Editing a minibinder against a class I cytochrome c

The target is a class I cytochrome c from Thiocapsa, or possibly one domain of it: MLAETCHGCHGPNGVSMGPAAPTIAGFDRQYLIRVLQEFREDERESTIMGRIMTGYRPAEIRRMASYFAAQTWASADVQLDRVVVEQGRAIHEHACVECHQDGGRHQDRDTPRIAGQWPIYLLFQLESFRDRPTSIRQPSKMREALEALSDDDLGALAQYYASER

The starting binder is an 84-residue helical miniprotein: SKAMKKALKELEKLIKKLEKIAKEKPDDKNLKWKVKSLKKQYKKFAAKMQAIEDDDEDKEAKEESLLLQVEELILFTKEIIAQQ

The site combines a nonpolar patch around target I120 and F124, loops carrying P19, A20 and T47, and charged residues including E127, R132, D151 and D152. The binder meets it with its second and third helices. Every structure and outcome here is a computed prediction, not a laboratory measurement. Each design is built from and compared with the best so far, called the working design.

The first edit, K29R, changes a helix 2 lysine that only grazes target R132. Might this design be expected to bind more poorly? No; binding should be similar. The arginine sits near R132, positive beside positive, with no evident benefit, so K29 stays.

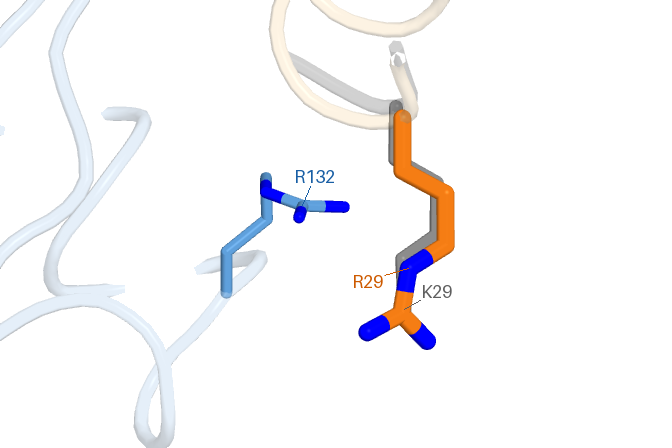
K29R beside target R132, with the old side chain gray, the new one orange and the target residue blue. Dashes in these pictures mark polar contacts in a single prediction; the text follows the consensus of the predictions, so the two can differ.

Next, L38I changes a helix 2 leucine resting on target F124, and E72M a helix 3 glutamate that skims target P19, V78, W118 and I120. Does the claim that this makes a better binder hold? No, predicted binding is about equal. I38 still meets F124, and M72 settles against P19 and I120, but the added packing brings no clear gain. Neither edit is kept.

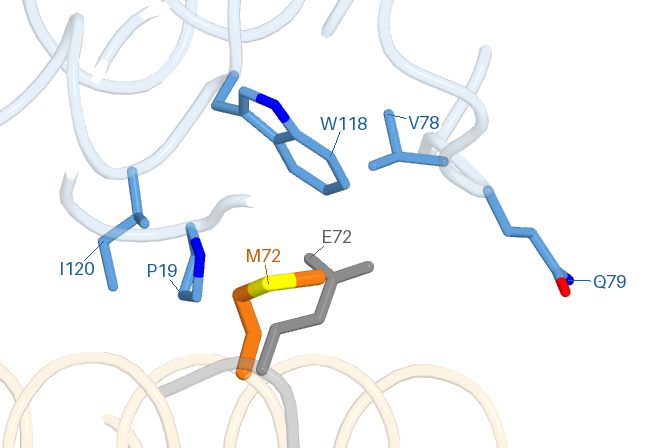
E72M with target P19, V78, Q79, W118 and I120.

F76V replaces a helix 3 ring that lies against target P19, A20, I120 and F124. Should we expect it to boost binding? No, expect a decline. The binder can no longer be placed with confidence. Valine is probably too short to span the target's loop and helix as the ring does.

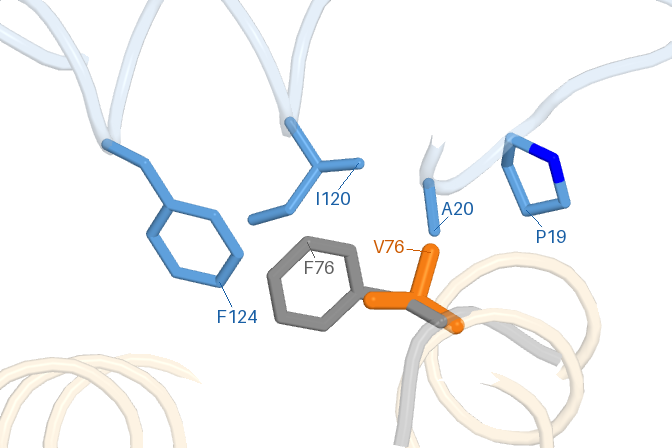
F76V with target P19, A20, I120 and F124.

E79Q and I80L come together on helix 3, where E79 hydrogen-bonds to the backbone of target A20 and I80 brushes target T47. How do they change binding? They are predicted to leave it as is. Binder Q79 adds a hydrogen bond to the backbone of target G18, while L80 remains marginal. The extra bond brings no clear advantage here, and the working design stands.

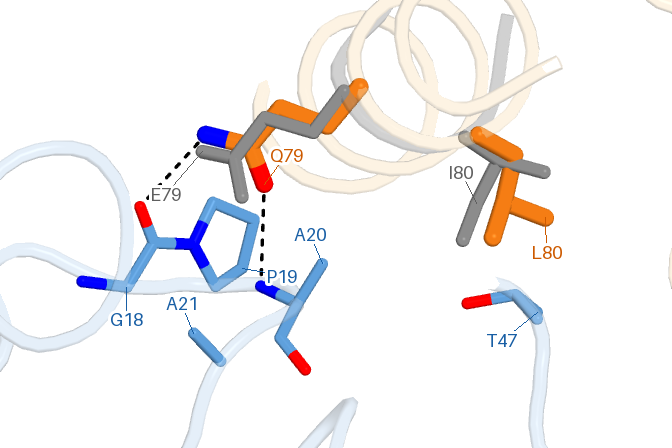
E79Q and I80L with target G18, P19, A20, A21 and T47.

E79H puts a histidine in place of that same glutamate beside target A20. Would the binder hold on any differently? Yes, more weakly, in the prediction. No reliable pose emerges, but a rigid ring may suit the loop's backbone less well than flexible glutamate or glutamine.

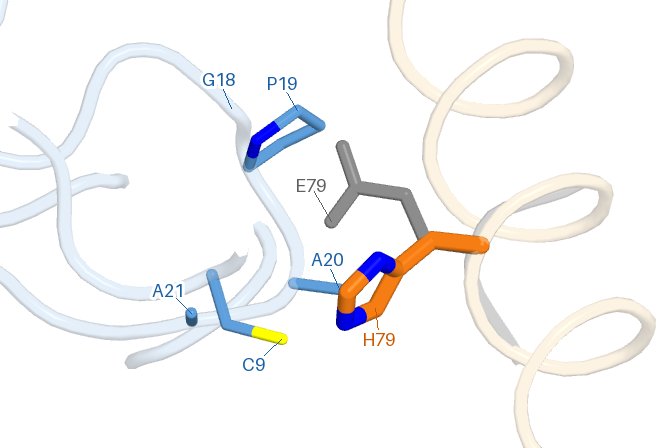
E79H overlaid on the earlier pose, with target C9, G18, P19, A20 and A21.

N30S alters a helix 2 residue at the fringe of target E45, S46, T47 and R132, while F76L removes the ring from the nonpolar patch. Does the pair strengthen the binder's hold? No, predicted binding gets far weaker, and the binding geometry is uncertain. Losing the ring is a plausible cause given F76V, though N30S may contribute.

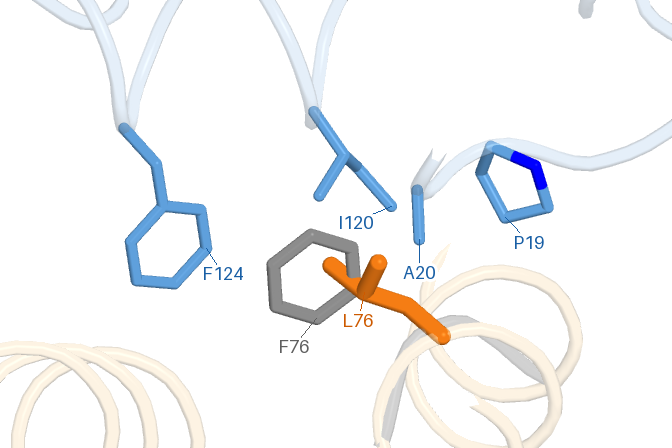
F76L overlaid on the earlier pose, with target P19, A20, I120 and F124.

L38Q swaps the leucine on target F124 for glutamine. Might binding be poorer? Yes, much poorer binding is expected, with no dependable pose to inspect. A polar amide is probably a bad partner for a phenyl ring that accepts leucine or isoleucine.

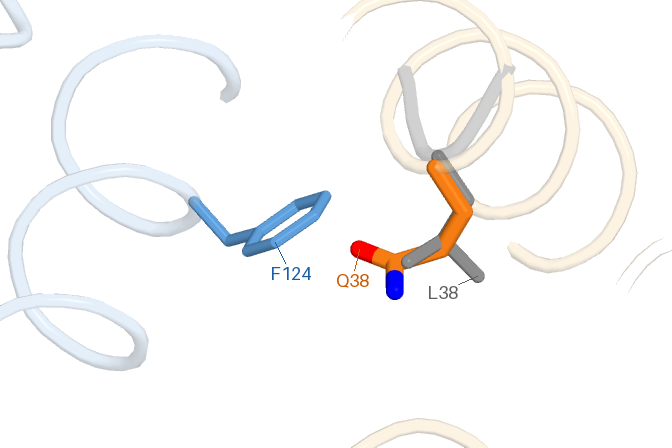
L38Q overlaid on the earlier pose, with target F124.

I80Q changes the isoleucine that just reaches target T47. Would you agree that this makes a better binder? The prediction disagrees; it binds worse. Binder Q80 and K34 both form hydrogen bonds to T47, while K34 loses its packing there and Q83 its hydrogen bond. The new bonds may simply displace a better arrangement.

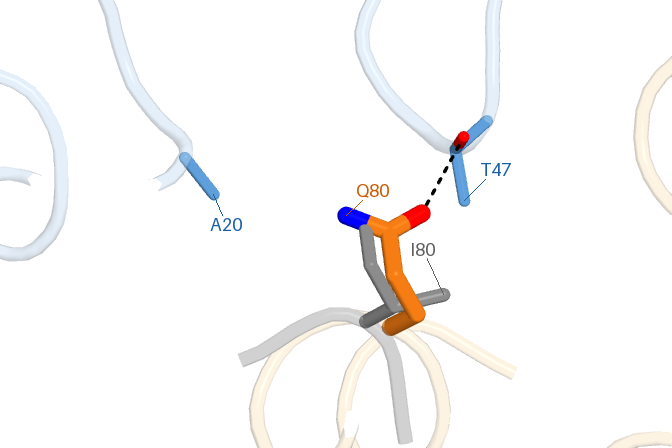
I80Q with target A20 and T47.

W33R replaces a helix 2 tryptophan spread over target F124, E127, S128 and R132, and I80D puts an acid at the light contact with target T47. Is a boost likely? No, expect a steep decline in binding. The pose is unresolved and the edits cannot be separated. Arginine may be repelled by R132, and aspartate tends to destabilize helices.

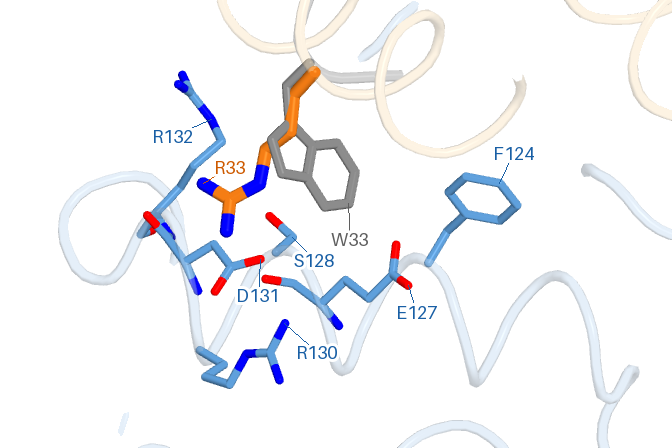
W33R overlaid on the earlier pose, with target F124, E127, S128 and R132.

Q41H changes a helix 2 glutamine in glancing contact with target L123 and E127. What does it do to binding? It boosts predicted binding. H41 presses against target L123 and F124 and hydrogen-bonds to E127, so its compact, polar ring seems to suit the border between nonpolar and charged surface. Binder E72 also gains packing on target I120, while S37 loses its packing on F124. This becomes the working design.

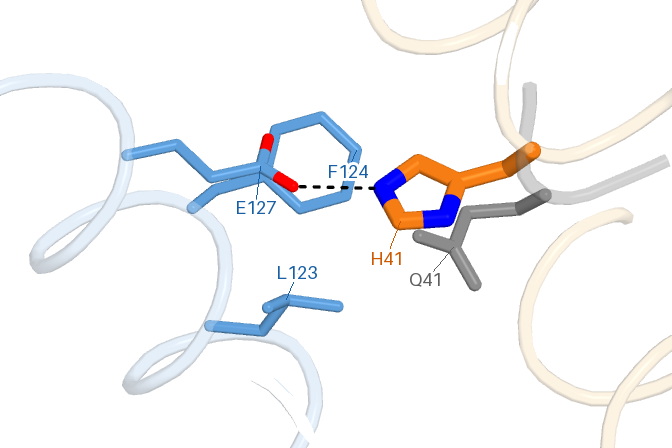
Q41H with target L123, F124 and E127.

K29D reverses the charge near target R132, and F76M replaces the ring now lying on target A20, I120 and F124. Would this design bind any differently? Yes, it is predicted to bind far more weakly. D29 still hardly reaches R132, and M76 keeps the ring's partners, although binder W33 loses its packing on F124. A flexible chain may fill the patch less well than a flat ring, but neither edit is isolated.

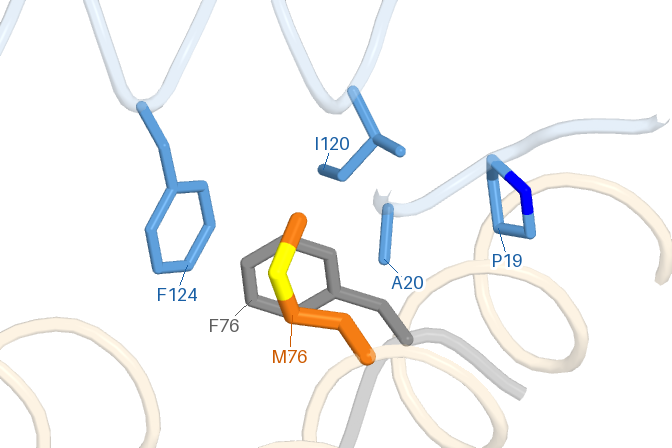
F76M with target P19, A20, I120 and F124.

H41R exchanges the histidine that meets target L123, F124 and E127 for arginine. Does it strengthen the hold? No, modelled binding gets weaker. R41 keeps L123, forms a salt bridge with E127 and hydrogen-bonds to the backbone of target D151, but it leaves F124. The new polar contacts apparently do not repay the lost ring packing, and H41 stays.

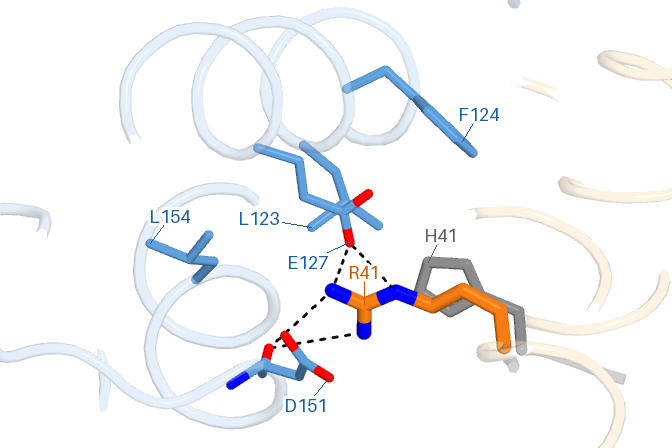
H41R with target L123, F124, E127, D151 and L154.

W33F changes the ring lying across target F124, E127, S128, D131 and R132, and F76Y adds a hydroxyl to the ring on target A20, I120 and F124. Might this design bind more poorly? No; it should bind better. F33 gives up only F124, which binder S37 touches again, and Y76 keeps the same partners. Both positions remain aromatic, but the contacts do not reveal which edit helps or why. Both enter the working design.

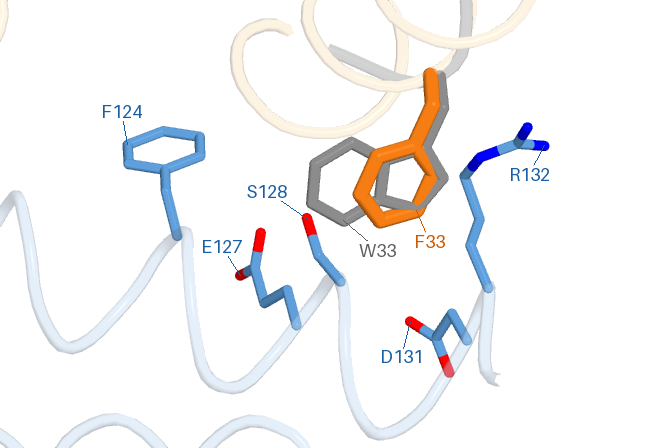
W33F with target F124, E127, S128, D131 and R132.

L38K puts a lysine where leucine meets target F124. Is it fair to claim a better binder? No, it is predicted to bind far worse. K38 still touches F124, binder S37 loses that contact, and K40 gains a salt bridge with target E127. The likely cost is a charge held against a nonpolar surface, echoing L38Q.

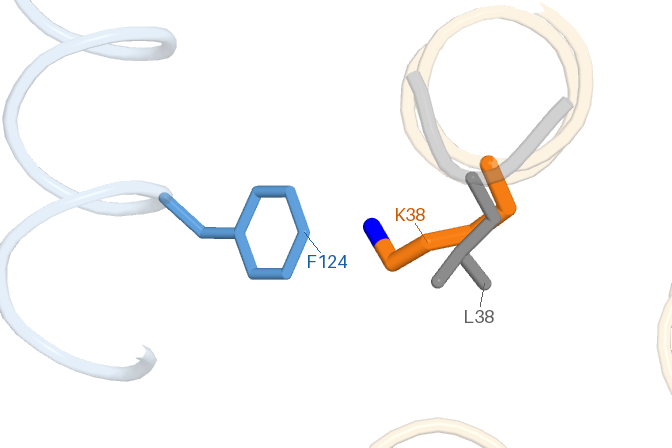
L38K with target F124.

E72Q and E79Q neutralize two helix 3 glutamates, which now rest on target I120 and A20 respectively. Should we expect stronger binding? Yes, a boost is predicted. Q72 stays on I120, binder Q79 hydrogen-bonds to the backbone of target G18 and A20, and Y76 picks up target P19. An amide can donate hydrogen bonds as well as accept them, which may help at this loop. Yet E79Q gave no gain alongside I80L, so the credit stays with the pair. Both are carried forward.

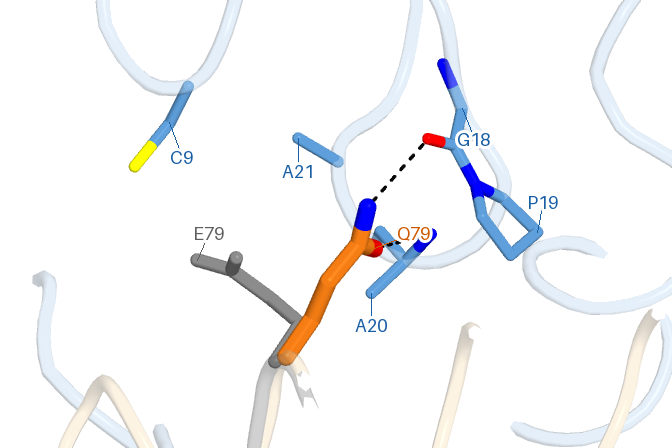
E79Q with target C9, G18, P19, A20 and A21.

K6A trims a helix 1 lysine that has no consistent contact with the target. How does binding change? It is expected to stay as it is. The alanine makes no lasting contact either, which probably explains the indifference, and the edit is not kept.

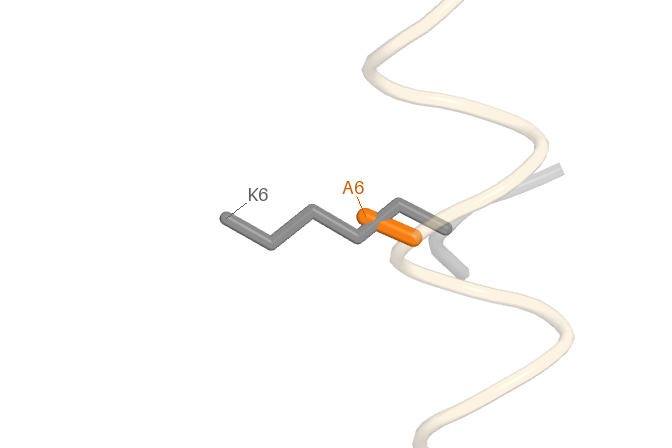
K6A, with no target residue near enough to draw.

N30V replaces an asparagine that now touches target E45 and hydrogen-bonds to the backbone of S46. With it, Y76L replaces the ring on target P19, A20, I120 and F124. Would binding differ? Yes, it should be far weaker. V30 keeps E45 but loses the hydrogen bond, L76 loses P19 and I120, and binder I80 comes away from target T47. Either edit could be responsible, though the result fits a need for a ring at binder position 76.

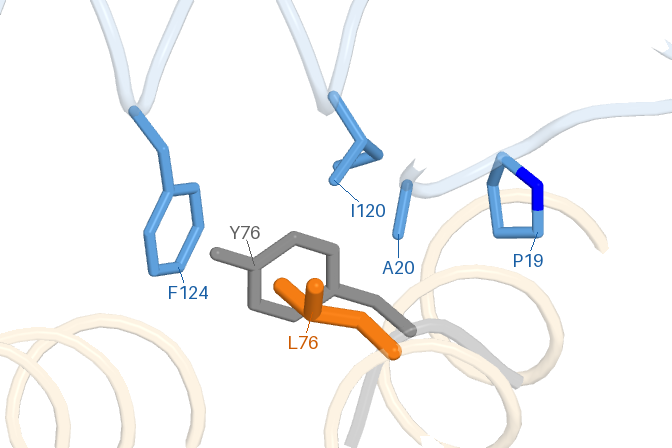
Y76L with target P19, A20, I120 and F124.

L38W places a tryptophan at the leucine's contact with target F124. Does it tighten the binder's grip? No, predicted binding gets much weaker. W38 still meets F124, but binder N30 loses its bond to target S46, S37 its packing on F124 and K40 its packing on D151. The bulky ring probably pushes helix 2 out of position.

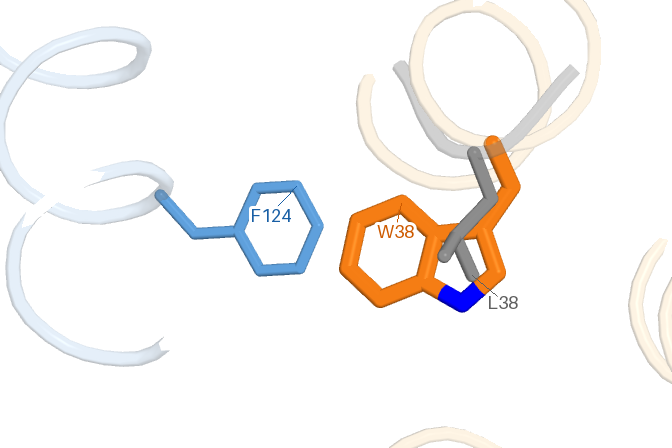
L38W with target F124.

The best design overall carries W33F, Q41H, E72Q, F76Y and E79Q. Its interface is modelled with confidence, and it is predicted to bind far better than the start: SKAMKKALKELEKLIKKLEKIAKEKPDDKNLKFKVKSLKKHYKKFAAKMQAIEDDDEDKEAKEESLLLQVEQLILYTKQIIAQQ

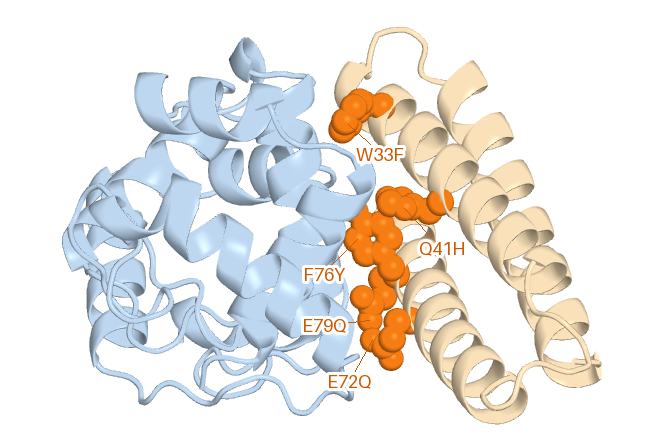
The final complex, with the target pale blue, the binder pale orange and the side chains that differ from the start as orange spheres.

The predictions favor a binder that fits closely around target I120 and F124. Binder position 76 does best with an aromatic ring, phenylalanine or tyrosine, reaching from that patch toward target P19 and A20. Position 38 wants a medium-sized nonpolar side chain such as leucine or isoleucine. Position 41 favors histidine, which combines packing with a hydrogen bond to target E127.

Around that center, the favored binder has an aromatic residue at 33, asparagine at 30 and glutamines at 72 and 79, though the evidence for these comes from paired edits. It also keeps a nonpolar residue at 80, along with the untested salt bridges from K40 and K44 to target D151 and D152. The predictions argue against polar, charged or oversized residues at 38, losing the ring at 76, arginine at 41 and histidine at 79, and against giving up close packing just to gain a hydrogen bond or salt bridge.